The target is the hemerythrin-like metal-binding protein from Cupriavidus.

Target sequence: MAAHNPMYWHDGLLIGHSAIDDEHRRFAALIQSLRVAPVERLAQMLEELLQLARAHFLHEDSLMEATAFPPRKCHIGEHAAVLASISGVQARLVRGEVAVARRLAEELEHWFPAHVQHLDSALAHWICKQHAGAKPVVLRRNLEARPAAEPA

Starting nanobody, numbered sequentially rather than by an antibody scheme: EVQLVESGGGLVQPGGSLRLSCAASGFRFGFFLDIGWVRRAPGKGEELVAYLSTLERKTDYADSVKGRFTISADISKNTAYLQMNSLRVEDTAVYYCAKKDEDLSGPRIHWGQGTLVTVSS

Every structure and binding effect described here is computed, not measured.

## Step 1: R28T

Here R28T is predicted to keep binding about steady. The binder's R28, in CDR1, rests against target C74, while the shorter threonine meets target A81 instead. One packing contact seems to substitute for the other, and the starting design remains the parent, the best design so far and the basis for the next mutation.

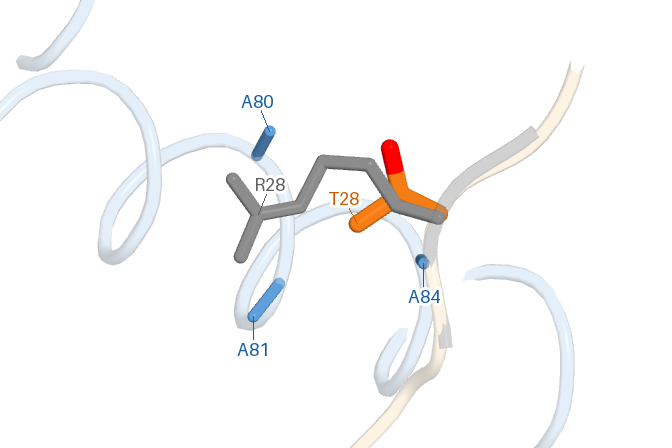
R28T near target A80, A81 and A84, with the old binder laid onto the new pose, the old side chain gray, the new one orange and target residues blue. In every panel, a dashed line is a polar contact in that particular model; the text follows the consensus of the predictions, so the two can differ.

## Step 2: E102Y

For E102Y, the prediction is no real difference. In CDR3, E102 lies against target G88 and forms a salt bridge with target R95. Tyrosine gives up both and leans on target R92. Elsewhere, binder L104 gains a backbone hydrogen bond to target R95 and binder R28 reaches target A80, but binder R57 loses its packing against target R103. Gains and losses may cancel, and the parent keeps E102.

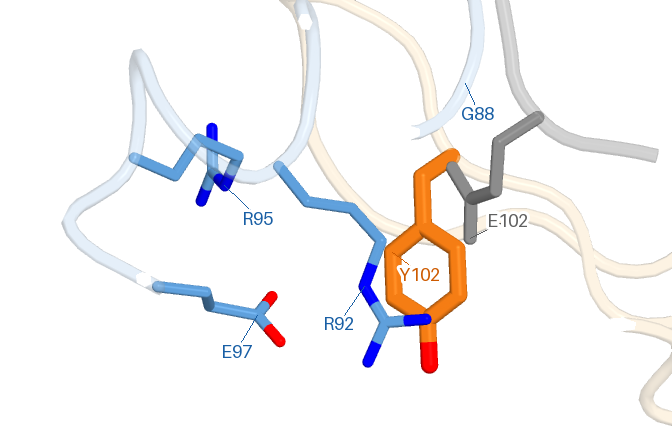
E102Y with target G88, R92, R95 and E97.

## Step 3: D34P

With D34P, affinity for the target is expected to decrease. D34 in CDR1 only grazes target R92, and the proline variant cannot be placed reliably, so contacts do not explain the loss. Proline restricts the backbone and removes an amide hydrogen, which may disturb the local fold. D34 stays.

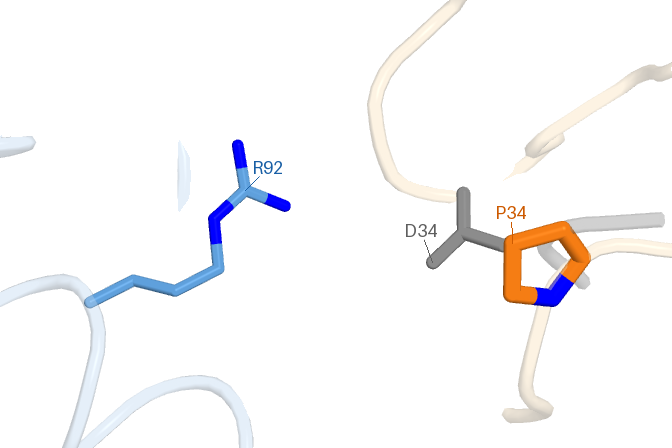
D34P beside target R92.

## Step 4: L55H

As a result of L55H, predicted affinity decreases. In CDR2, L55 sits against target V100 and R103 and makes a backbone hydrogen bond to the latter. No dependable pose emerges for histidine, though its compact, polar ring may be a poorer partner for valine and the aliphatic stem of arginine. The mutation is dropped.

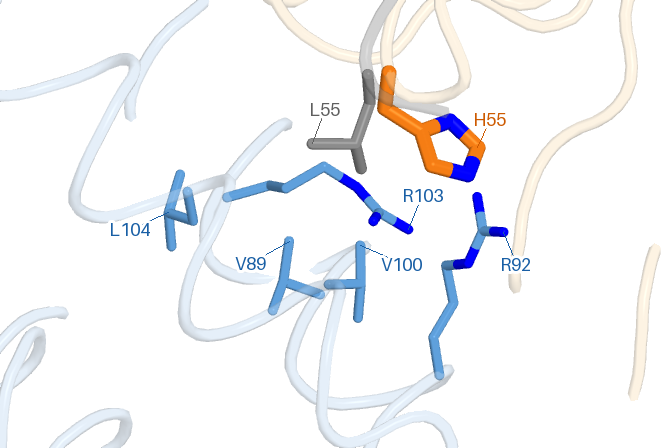
L55H among target V89, R92, V100, R103 and L104.

## Step 5: R28F

Checked in silico, R28F looks like an even trade. The phenyl ring settles on target A80 in place of arginine's contact with target C74. As with threonine, removing the charge has little effect, which suggests that arginine contributes little here. The parent is unchanged.

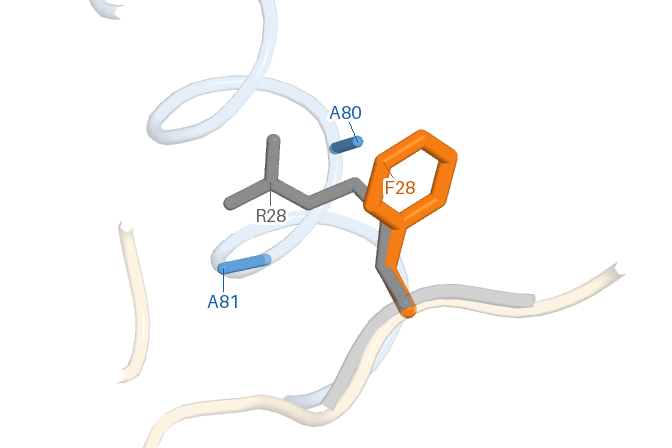
R28F near target A80 and A81, with the old binder laid onto the new pose.

## Step 6: R28K

Here R28K raises predicted binding. Lysine keeps the contact with target C74 and extends it to G77 and E78, while binder E102 gains packing against target A91. A slender, flexible chain may follow this helical surface better than one ending in a broad guanidinium group. Its charge could also suit target E78, although the modelled contact is packing, not a salt bridge. The variant becomes the parent.

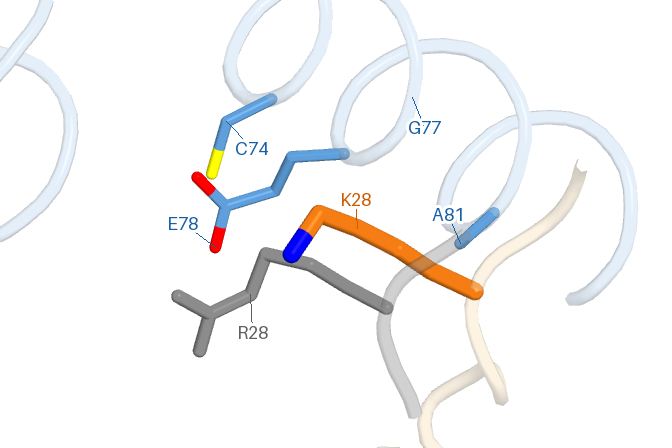
R28K with target C74, G77, E78 and A81.

## Step 7: F31T

For F31T, the computed verdict is far worse. In the parent, F31 of CDR1 nestles among target V82, S85, L104, E107, L108 and W111, with a backbone hydrogen bond to S85. The threonine variant has no trustworthy pose. A small polar side chain probably cannot fill this largely hydrophobic site, and F31 is retained.

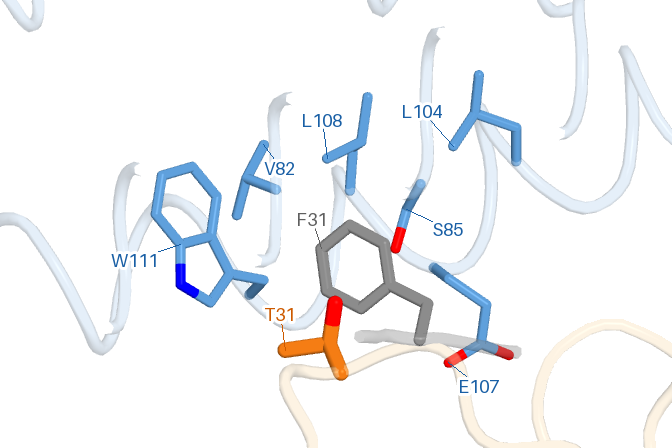
F31T among target V82, S85, L104, E107, L108 and W111.

## Step 8: E56D

With E56D, affinity is expected to increase. E56 in CDR2 forms a salt bridge with target R92 in the starting design but only brushes it in the current parent. Aspartate restores the bridge, and binder L104 gains contact with target V94. The shorter side chain seems to place its carboxylate well enough to offset the like charge of nearby target E97. E56D joins R28K in the parent.

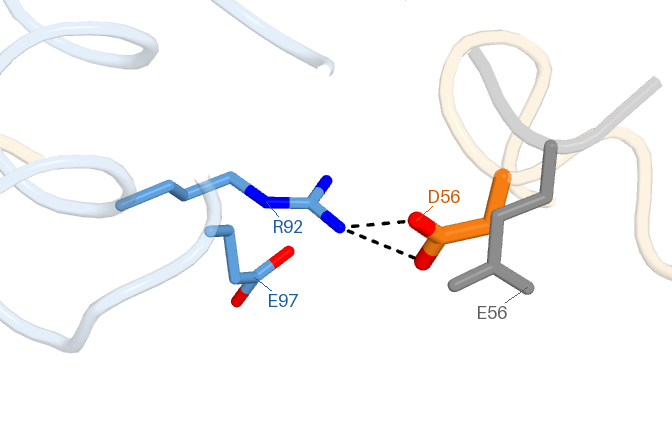
E56D with target R92 and E97.

## Step 9: K28T

As a result of K28T, modelled affinity falls sharply. Lysine's contacts with target C74, G77 and E78 give way to threonine's contact with target A81. Threonine matches arginine in step 1, but it now replaces a residue that appears to contribute more, in a parent that also carries D56. K28 stays.

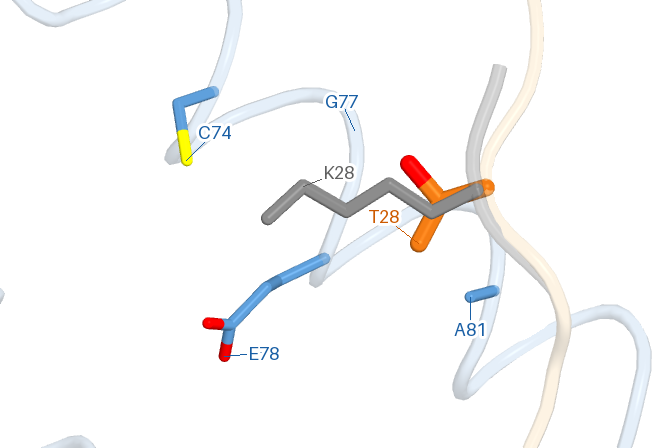
K28T with target C74, G77, E78 and A81.

## Step 10: D56W

Checked in silico, D56W looks like a major downgrade. The salt bridge to target R92 disappears, tryptophan finds no lasting contact, and binder E102 loses its packing against target A91. Any relief from repulsion by target E97 seems too small to repay the lost ion pair. The parent keeps D56.

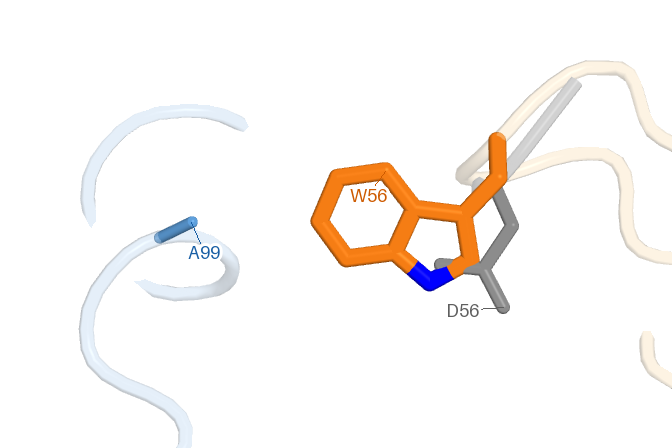
D56W with target A99, the old binder laid onto the new pose.

## Step 11: L55Y

Here L55Y greatly raises predicted binding. Leucine in this parent contacts target R92, V100 and R103. Tyrosine covers target G88, V89, R92 and V100, and keeps the backbone hydrogen bond to R103. Its neighbours also engage: binder S53 hydrogen-bonds to target R92, and binder T54 makes a backbone hydrogen bond to target R103.

In CDR1, F32 exchanges target E107 for V100, and K28 loses its packing against target C74 and G77. The large ring may seat CDR2 more closely against the helices, something the smaller histidine ring apparently cannot do. L55Y is carried forward with R28K + E56D.

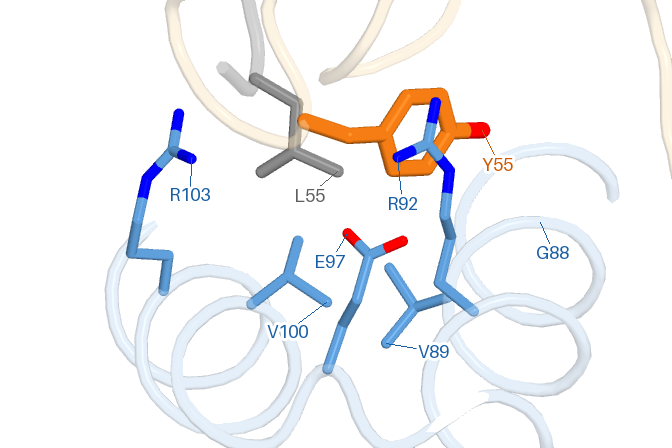
L55Y among target G88, V89, R92, E97, V100 and R103.

## Step 12: F31I

For F31I, the prediction is weaker binding. Isoleucine retains target V82, E107, L108 and W111 and the backbone hydrogen bond to S85, but no longer packs against target S85 or L104. Binder F32 loses target V100 and gains a backbone hydrogen bond to target S85, while binder K28 recovers target C74 and G77. Together with the threonine result, this suggests that the site needs the size and flat shape of the ring as well as hydrophobicity. F31 stays.

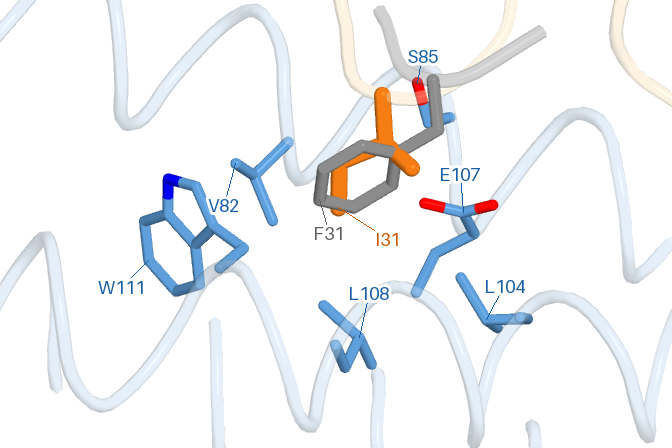
F31I among target V82, S85, L104, E107, L108 and W111.

## Step 13: Y55E

With Y55E, affinity is expected to drop steeply. Glutamate forms salt bridges with target R92 and R103 and lies against R103, but gives up tyrosine's broad packing. Target R92 loses a salt bridge with binder D34 and a hydrogen bond with binder S53, and the backbone hydrogen bonds from binder positions 54 and 55 to target R103 vanish.

New contacts of binder K28 with target G77 and A81, and of binder F32 with target E107, do not compensate. Matching the local charge seems worth less than the ring and the network around it, so Y55 remains.

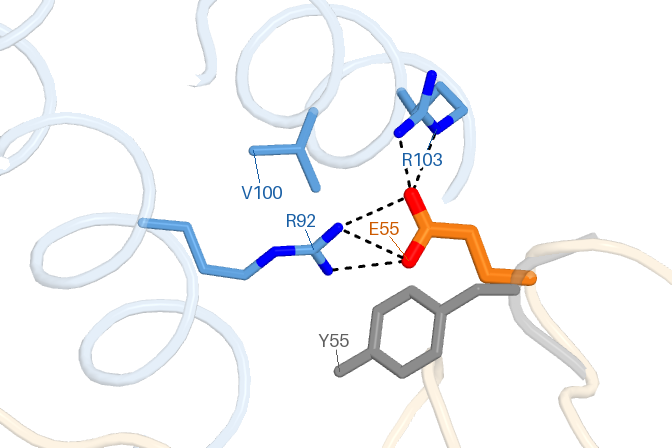
Y55E with target R92, V100 and R103, the old binder laid onto the new pose.

## Step 14: K28V

As a result of K28V, predicted affinity decreases. Lysine now only skims target C74, E78 and A81, whereas valine packs against target G77 and A81, so the contacts do not account for the loss. A longer-range attraction between lysine and target E78 is one possible explanation. K28 is kept.

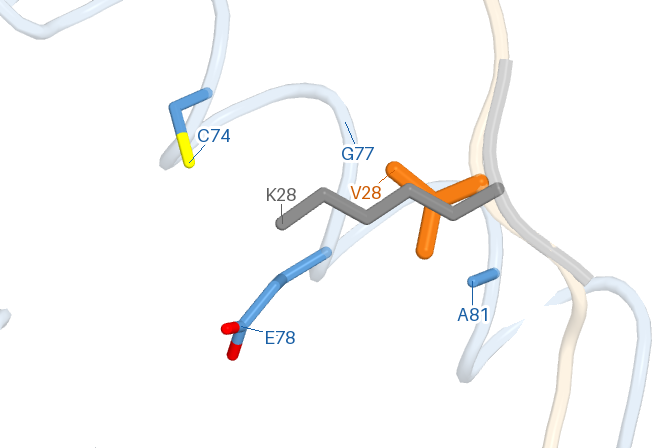
K28V with target C74, G77, E78 and A81.

## Step 15: F29S

Checked in silico, F29S looks like a severe downgrade. F29 in CDR1 makes only glancing contact with target A81, and the serine variant cannot be positioned with confidence. Direct contacts do not explain so large an effect. The ring may instead support the loop that presents binder F31 and F32. The parent is unchanged.

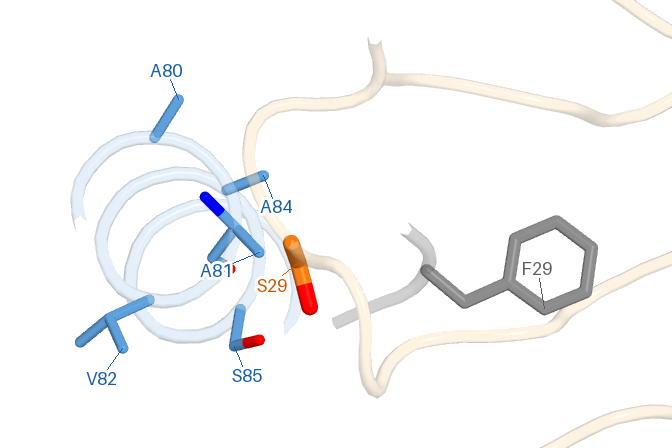
F29S near target A80, A81, V82, A84 and S85, with the variant laid onto the earlier design's pose.

## The resulting design

The best design is R28K + L55Y + E56D. It is predicted to bind far better than the starting nanobody, and its interface is modelled with confidence.

Final sequence: EVQLVESGGGLVQPGGSLRLSCAASGFKFGFFLDIGWVRRAPGKGEELVAYLSTYDRKTDYADSVKGRFTISADISKNTAYLQMNSLRVEDTAVYYCAKKDEDLSGPRIHWGQGTLVTVSS

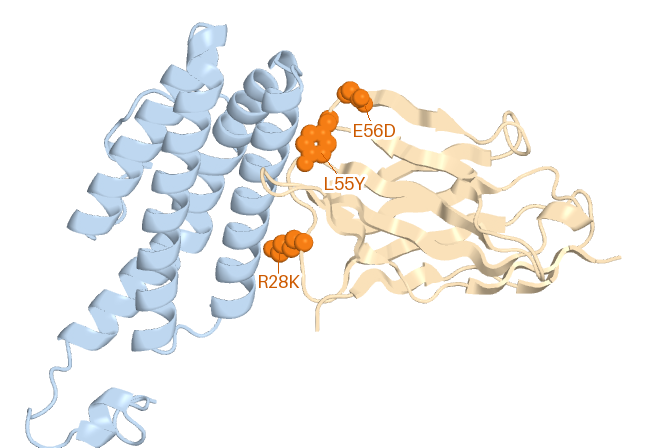
The whole final complex, with the target pale blue, the binder pale orange and the side chains changed by R28K + L55Y + E56D as orange spheres.

## What the target asks of a binder

The predictions favor aromatic side chains at two binder positions: phenylalanine at 31, in the site lined by target V82, L104, L108 and W111, and tyrosine at 55, across target G88, V89, R92 and V100. Binder F32 adds packing against target V89, V100, R103 and L104, though no mutation tests it.

Around this core they favor well-placed polar groups. Target R92 pairs with binder D34, S53 and D56, with aspartate preferred to glutamate at 56, and target R103 takes backbone hydrogen bonds with binder T54 and Y55. Lysine is the best residue tried at binder position 28, despite its light final contacts. Binder E102 bridges to target R95, although tyrosine does about as well there in the starting design.

The predictions argue against threonine or isoleucine at binder position 31, histidine or glutamate at 55, tryptophan at 56, and short branched residues in place of K28. They also disfavor proline at 34 and serine at 29, a sign that a residue with little target contact is not necessarily free to change.